Client: My target is a DUF982 domain-containing protein from Mesorhizobium: MNDRMFDNPVFVSEWKSLVQEIACLEDALEFLYEWPKNRRGPIYQTALRACQRAFDSGYPLSAARDAFAGFAKSANILEAVGTPPPWMLAPANHGGVAT

The starting antibody Fv, numbered sequentially along each chain, is: VH: QVQLVQSGAEVKKPGASVKVSCKAFGYNFTRHRMHWVRQAPGQGLEWVGWILARFNDTRYAQKFQGRVTMTRDTSISTAYMELSRLRSDDTAVYYCARQLSSRITALGSWGQGTMVTVSS VL: DIQMTQSPSSVSASVGDRVTIACQASQYIRSFLNWYQQRPGKAPQLLIYAASNLHSGVPSRFSGSGSGTDFTLTINSLQPEDFATYYCQQYTSGRATFGGGTKLEIK

Predicted starting complex, target first:
């Protein structure tokens, strides 16, 4: 079983406001390979290298995920985590408001 | 024009294996995930898994883990699905389907289907 | 595993009617849901992707809506060629699950 799943997926939105889930290393690599060549700056190169190292060797998946998220942020395509229904959130010191 | 052409119908005995092929035309075979979906007679659609030829990476539905193997030959733009230890309830039409893009996870082009019949 | 529940399992309607088909996910799936049409004896065809986006060539009488767990396919002004079975399909975490299907019969 191939288990290159990120602990937390990265959500991106580039074209026509469609949100895409980047749930695994292969998703990230596929996205990076399709990124326009004239927009591949140093932050892109860092993300690509981190994802390739994680794919080829023991480089941590979490570090590759974070490098990809950093690229997505710098490219202004990083989406906030979607809001789950309120009952799926772990309440802290808010008195456990029920919905 | 995207076209997916599948191998012909198969009749198998329980315990055997079957390997279905799907030849792709009209697009860059290595840039799109190929999905496999089956449909038992009179039943609904059931997702089996996908292969991404570029990385030779696969993802299978839990139900098929350990019995299905998806492979490809990029030199002839062909994907394969092999299902082992067949049982009568594996009787179904097996479809290959191309994912639209890396960004749109939807199945826009489908093969004609391959009937696999498992009978004693 | 994410379960997809479609309702109704079948529906009969007349040409010109408005038909709605529901699909419910067992977990939150954002808008990661597609709709397919399957005519008798044919392979499925994509209608709608990402909950509400019409696939190229699909007539505008088809529309999709919803997010989270509850989704709807609507067919306005039903035509004879719309006799088919309709499937929803979720896609999250690199895996997919189809709903059980809704058979649309035209009187």
């Amino acid at each position: 079983m191939n288990d290159r799943m990120f602990d937390n997926p990265v959500f991106v939105s580039e074209w026509k406001s469609l949100v895409q889930e980047i749930a695994c290393l292969e998703d990230a690599l596929e996205f990076l390979y399709e990124w326009p060549k004239n927009r591949r700056g140093p932050i892109y190169q860092t993300a690509l290298r981190a994802c390739q190292r994680a794919f080829d060797s023991g480089y941590p998946l979490s570090a590759a995920r974070d490098a990809f998220a950093g690229f997505a942020k710098s490219a202004n395509i990083l989406e906030a985590v979607g809001t789950p229904p309120p009952w799926m959130l772990a309440p802290a010191n808010h008195g456990g408001v029920a919905t | 024009q995207v076209q997916l052409v599948q191998s012909g119908a198969e009749v198998k005995k329980p315990g055997a294996s079957v390997k279905v092929s799907c030849k792709a035309f009209g697009y860059n075979f290595t840039r799109h995930r190929m999905h496999w979906v089956r449909q038992a007679p009179g039943q609904g659609l059931e997702w089996v898994g996908w292969i991404l030829a570029r990385f030779n990476d696969t993802r299978y539905a839990q139900k098929f883990q350990g019995r299905v193997t998806m492979t490809r030959d990029t030199s002839i733009s062909t994907a394969y699905m092999e299902l082992s230890r067949l049982r009568s309830d594996d009787t179904a039409v097996y479809y290959c389907a191309r994912q639209l893009s890396s960004r749109i996870t939807a199945l826009g082009s489908w093969g004609q289907g391959t009937m696999v019949t498992v009978s004693s | 595993d994410i379960q997809m529940t479609q309702s109704p399992s079948s529906v009969s309607a007349s040409v010109g009617d408005r038909v709605t088909i529901a699909c419910q996910a067992s977990q939150y799936i954002r808008s990661f849901l597609n709709w397919y049409q399957q005519r008798p004896g044919k392979a499925p065809q994509l209608l709608i992707y990402a909950a509400s986006n019409l696939h190229s060539g699909v007539p505008s009488r088809f529309s999709g809506s919803g997010s989270g767990t509850d989704f709807t396919l609507t067919i306005n002004s039903l035509q004879p060629e719309d006799f088919a079975t309709y499937y929803c399909q979720q896609y999250t975490s690199g895996r997919a699950t189809f709903g059980g299907g809704t058979k649309l019969e035209i009187k």

What is the site like?

Consultant: It has an acidic helical face carrying Glu26, Asp27, Glu30 and Glu34, alongside strands and loops bearing hydrophobic Phe11, Leu18 and Val19. Every structure and binding outcome here is computed, not measured.

Client: Would heavy-chain serine 102 to aspartate, with light-chain tyrosine 49 to phenylalanine, be a gain or a loss for binding?

Consultant: A large predicted loss. In the parent sequence, heavy-chain Ser102 lies against target Glu30 and hydrogen-bonds to Glu34, while light-chain Tyr49 rests on target Leu18. The mutant has no reliable docked structure. Repulsion between the aspartate and those glutamates is plausible, but the two mutations aren't separated.

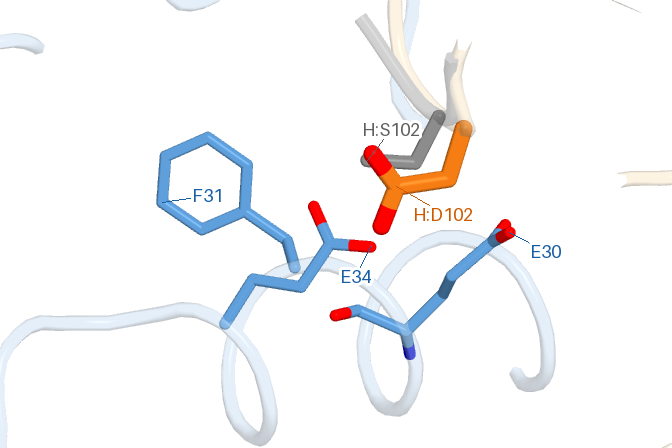
Heavy-chain serine 102 to aspartate on the parent pose near target Glu30, Phe31 and Glu34, with the old side chain gray, the new orange and the target's residues blue. Only one of the repeated predictions is pictured each time, with dashes for its possible hydrogen bonds; a bond that most other predictions lack is treated as absent in the text.

Client: Is the binder worse after heavy-chain arginine 33 to tyrosine and light-chain tyrosine 28 to histidine?

Consultant: Yes, it is predicted to bind far worse. Heavy-chain Arg33, in CDR-H1, forms salt bridges with target Asp27 and Glu30; light-chain Tyr28 contacts target Pro84 and Met88. The mutant's placement is uncertain. Tyrosine lacks the charge for those bridges, a likely cost, though either mutation could contribute.

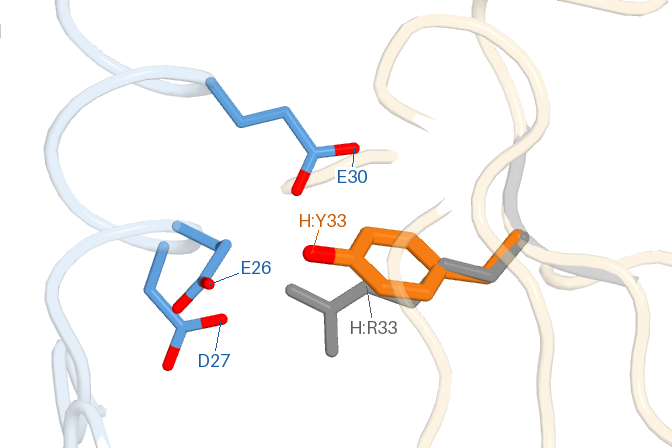
Heavy-chain arginine 33 to tyrosine on the parent pose, with target Glu26, Asp27 and Glu30.

Client: True or false: heavy-chain arginine 31 to lysine plus arginine 103 to lysine would favor binding.

Consultant: True, as predicted, and both join the parent sequence. Heavy-chain Lys103 keeps arginine's salt bridge to target Glu14 and its packing against Gln20. Heavy-chain Arg31 grazes target Glu30 and Glu34, whereas lysine grazes only Glu30. Such similar contacts don't explain the gain.

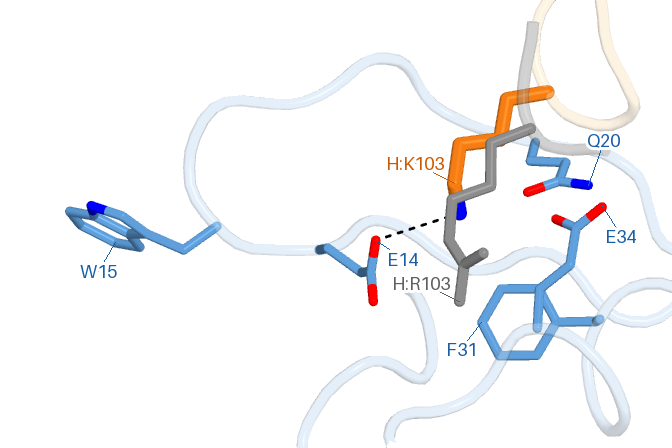
Heavy-chain arginine 103 to lysine, with target Glu14, Trp15 and Gln20.

Client: Gain or loss: heavy-chain lysine 103 to aspartate with light-chain arginine 30 to valine?

Consultant: A large computed loss. Heavy-chain Asp103 still meets target Gln20 but loses the Glu14 salt bridge. Light-chain Val30 only brushes target Phe11, where arginine packs, and the antibody shifts. Charge reversal and reduced packing may both matter.

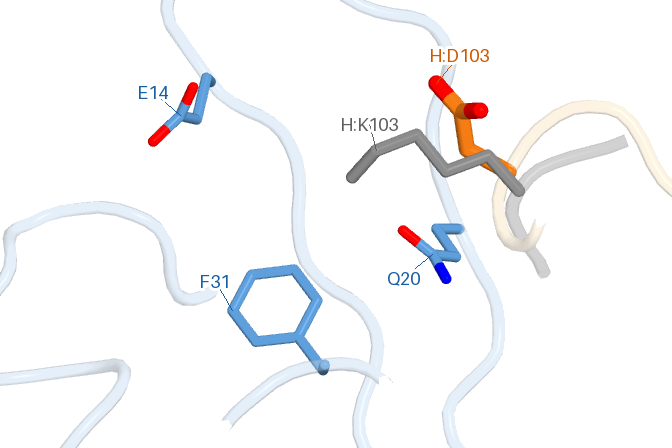
Heavy-chain lysine 103 to aspartate, with target Glu14, Gln20 and Phe31.

Client: Does heavy-chain isoleucine 104 to methionine make a worse binder?

Consultant: No, predicted binding is about the same. Either side chain at this CDR-H3 position just skims target Leu18, so there seems little to gain or lose. Isoleucine stays.

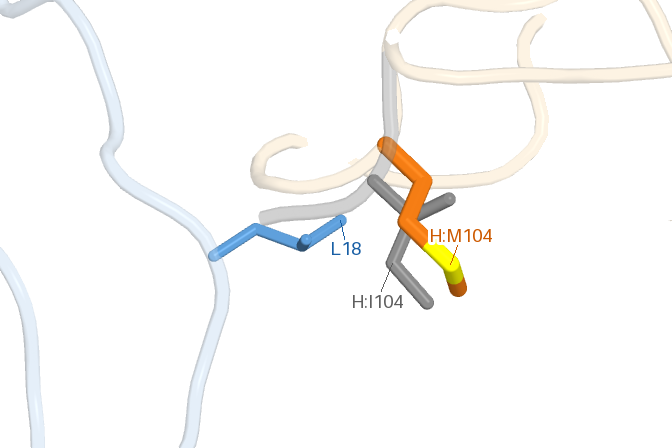
Heavy-chain isoleucine 104 to methionine, with target Leu18.

Client: True or false: heavy-chain arginine 33 to proline would favor binding.

Consultant: False; it is expected to disfavor binding strongly. No dependable pose emerges, and proline cannot replace arginine's salt bridges to target Asp27 and Glu30. It may also distort the loop, but lost charge would fit the tyrosine mutant too.

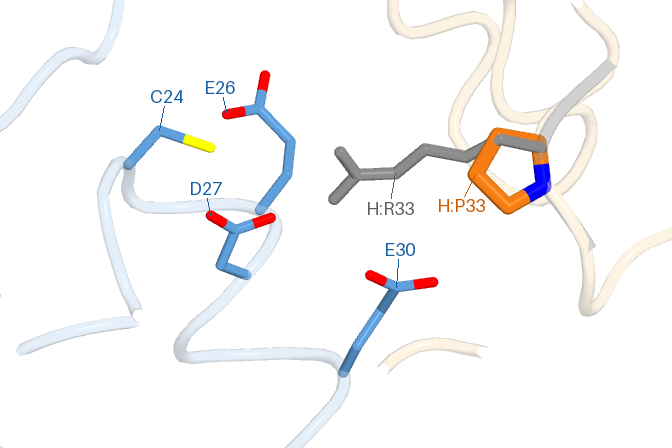
Heavy-chain arginine 33 to proline on the parent pose, with target Glu26, Asp27 and Glu30.

Client: Would heavy-chain serine 102 to leucine be a gain or a loss?

Consultant: Neither one, by prediction, so serine stays. Leucine gives up hydrogen bonds to target Gln20 and Glu34, keeps the Glu30 contact and reaches Phe31. Heavy-chain Lys103 also gains target Leu18, and light-chain Tyr28 gains target Pro85. The added packing may offset the lost bonds.

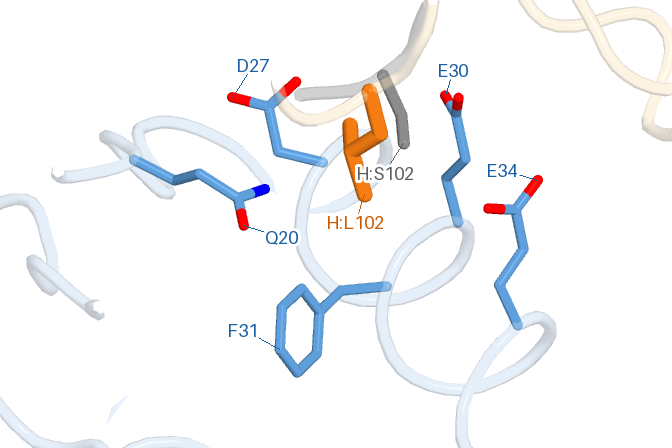
Heavy-chain serine 102 to leucine, with target Gln20, Glu30, Phe31 and Glu34.

Client: Is binding worse after heavy-chain leucine 52 to tyrosine and light-chain threonine 92 to serine?

Consultant: Yes, modelled binding is worse. Heavy-chain residue 52 still sits against target Glu30, light-chain residue 92 still scarcely reaches target Glu21, and heavy-chain Phe55 adds a contact with target Glu30. These contacts leave the loss unexplained.

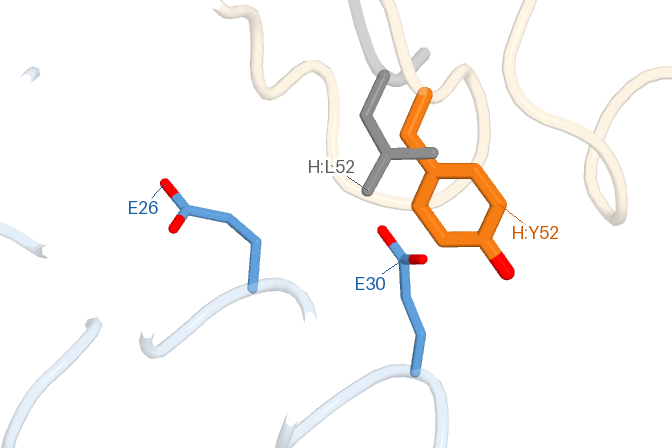
Heavy-chain leucine 52 to tyrosine, with target Glu26 and Glu30.

Client: True or false: light-chain alanine 50 to phenylalanine plus asparagine 53 to leucine would favor binding.

Consultant: True in the predictions, and both CDR-L2 mutations carry forward. Light-chain Phe50 contacts target Leu18, as alanine does, while light-chain Leu53 turns asparagine's glancing touch on that residue into proper packing. Together they probably bury the hydrophobic side chain better, though neither can take sole credit.

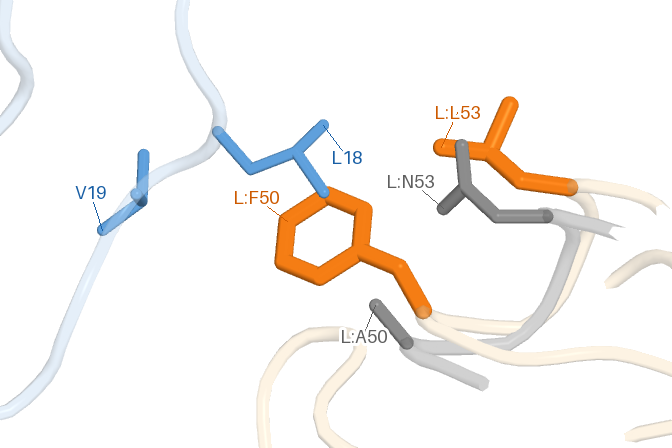
Light-chain alanine 50 to phenylalanine and asparagine 53 to leucine, with target Leu18 and Val19.

Client: Would heavy-chain phenylalanine 55 to methionine with arginine 59 to alanine be a gain or a loss?

Consultant: A large predicted loss. In the parent sequence, heavy-chain Phe55 leans on target Tyr33, while heavy-chain Arg59 lies against target Met5 and Cys24 and forms a salt bridge with Glu26. The mutant cannot be placed with confidence. Losing the aromatic ring, the long cationic side chain or both could be responsible.

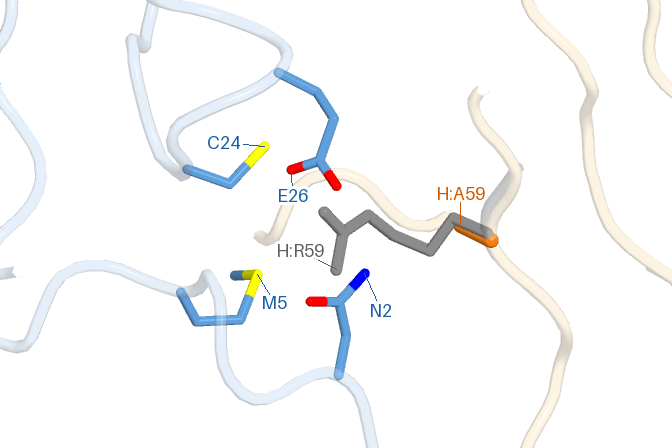
Heavy-chain arginine 59 to alanine on the parent pose, with target Met5, Cys24 and Glu26.

Client: Is the binder worse after heavy-chain aspartate 57 to serine?

Consultant: No, it is predicted to bind better, and serine enters the parent sequence. Aspartate holds a negative charge near target Glu26; serine hydrogen-bonds to that glutamate and also contacts target Phe55. Nearby, heavy-chain Leu52 and Phe55 gain packing against target Glu26, and heavy-chain Arg54 against target Tyr33. Relieving the repulsion probably lets CDR-H2 settle closer.

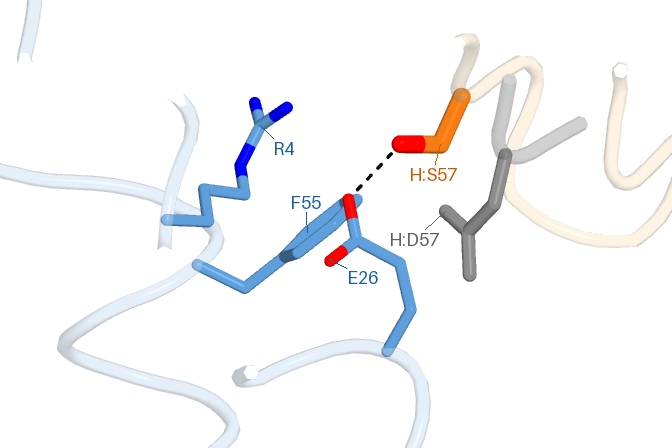
Heavy-chain aspartate 57 to serine, with target Arg4, Glu26 and Phe55.

Client: True or false: heavy-chain serine 102 to threonine with light-chain arginine 95 to lysine would favor binding.

Consultant: False; computed binding is essentially unaffected, so neither is kept. Threonine preserves serine's hydrogen bonds and adds packing against target Glu34. Light-chain Lys95 loses arginine's salt bridge to target Asp3 and finds no lasting partner. The effects may be small, or may cancel.

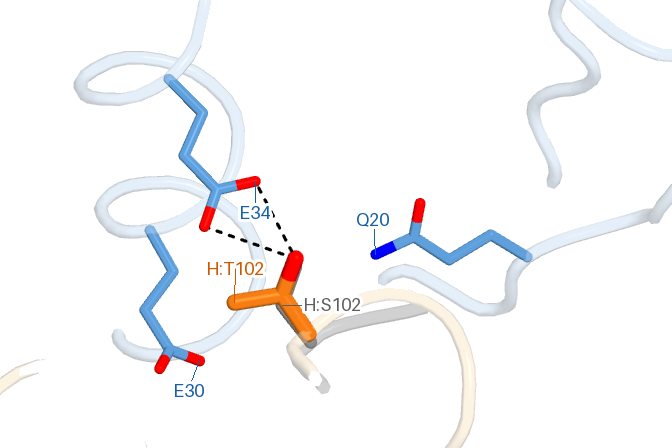
Heavy-chain serine 102 to threonine, with target Gln20, Glu30 and Glu34.

Client: Is heavy-chain serine 57 to lysine a gain or a loss?

Consultant: A predicted loss. Lysine still touches target Glu26 and Phe55, but loses the hydrogen bond and forms no salt bridge. The antibody shifts: heavy-chain Trp50 leaves target Glu26, while heavy-chain Arg59 leaves target Cys24 and trades its hydrogen bond to the Asp3 backbone for packing. Lysine's length may outweigh its complementary charge.

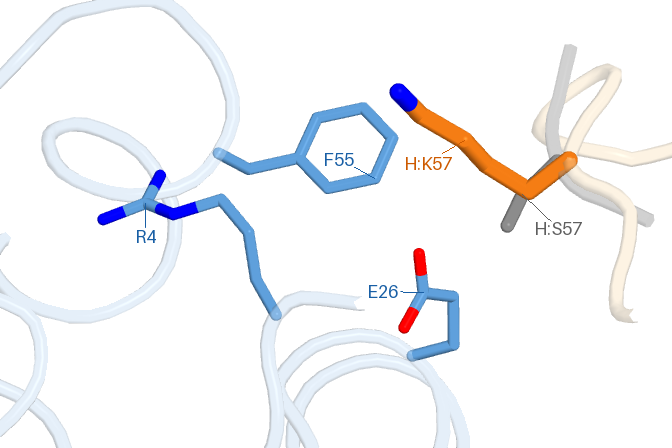
Heavy-chain serine 57 to lysine, with target Arg4, Glu26 and Phe55.

Client: Is binding worse with heavy-chain isoleucine 104 to leucine and light-chain phenylalanine 32 to leucine?

Consultant: No, it is expected to be about the same, and the parent sequence stands. Heavy-chain Ile104 now has no persistent contact, and leucine merely brushes target Trp15. Light-chain Phe32 packs against target Phe11, Val19 and Glu21, whereas leucine only grazes the last two. The contacts don't show why that is tolerated.

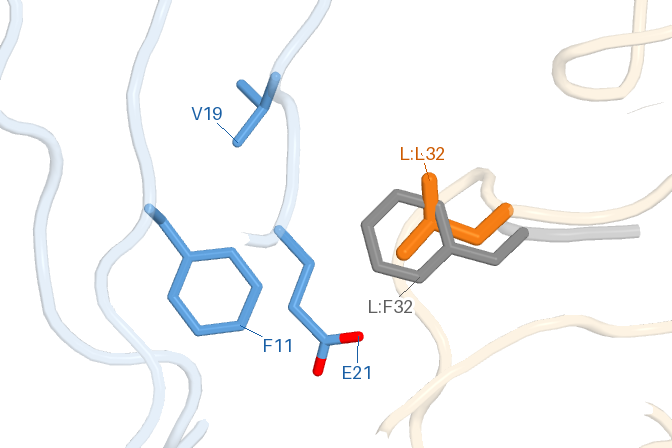
Light-chain phenylalanine 32 to leucine, with target Phe11, Val19 and Glu21.

Client: True or false: heavy-chain serine 102 to glycine would favor binding.

Consultant: False; predicted binding hardly changes, so serine remains. Glycine keeps the backbone hydrogen bond to target Gln20 but loses Glu30 and Glu34, and heavy-chain Lys103 stops packing against target Gln20. Light-chain Ser7, Val11 and Val19 pick up contacts of uncertain importance with the target's tail, at Gly96 and Ala98. The serine hydroxyl appears dispensable.

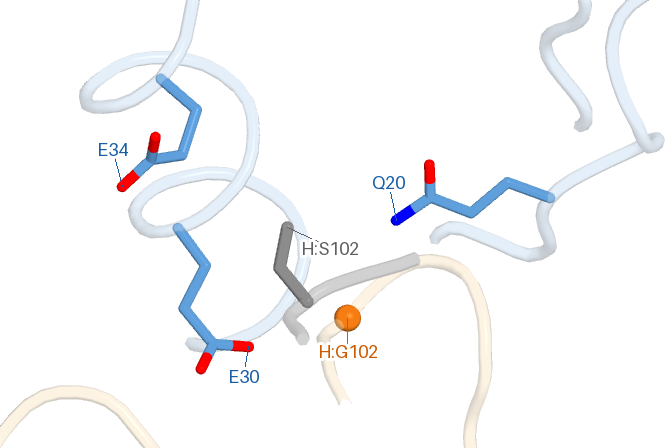
Heavy-chain serine 102 to glycine, with target Gln20, Glu30 and Glu34.

Client: Which design ranks best overall?

Consultant: The one with heavy-chain Lys31, Ser57 and Lys103 and light-chain Phe50 and Leu53. It has a confidently modelled interface and is predicted to bind far better than the start: VH: QVQLVQSGAEVKKPGASVKVSCKAFGYNFTKHRMHWVRQAPGQGLEWVGWILARFNSTRYAQKFQGRVTMTRDTSISTAYMELSRLRSDDTAVYYCARQLSSKITALGSWGQGTMVTVSS VL: DIQMTQSPSSVSASVGDRVTIACQASQYIRSFLNWYQQRPGKAPQLLIYFASLLHSGVPSRFSGSGSGTDFTLTINSLQPEDFATYYCQQYTSGRATFGGGTKLEIK

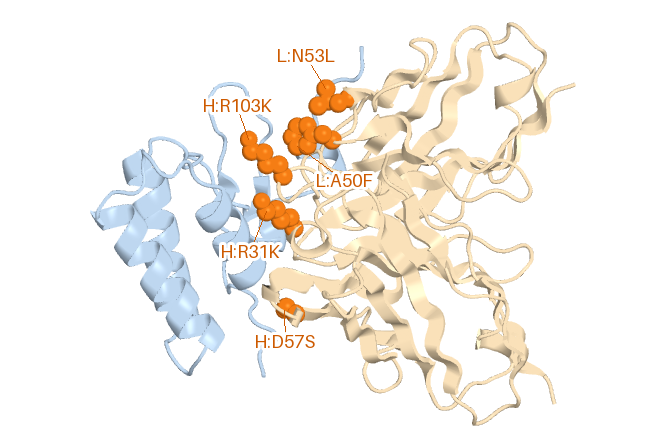
The whole final complex, with the target pale blue, the binder pale orange and side chains that differ from the start as orange spheres.

Client: What does this target want from a binder?

Consultant: The predictions favor positive charges paired with its acids. The clearest case is heavy-chain Arg33 at target Asp27 and Glu30; double mutants also suggest heavy-chain Arg59 and Lys103, at target Glu26 and Glu14 respectively. They favor small, neutral serine at heavy-chain 57, hydrophobic light-chain Phe50 and Leu53 together over target Leu18, and possibly an aromatic heavy-chain Phe55 against target Tyr33. Heavy-chain 102 tolerates several uncharged residues, and 104 accepts similar hydrophobic ones.

They argue against acidic residues at heavy-chain 57, and probably at 102 and 103, and against replacing heavy-chain Arg33. Lysine at heavy-chain 57 is disfavored too: even on this acidic face, a positive charge apparently helps only where the side chain fits.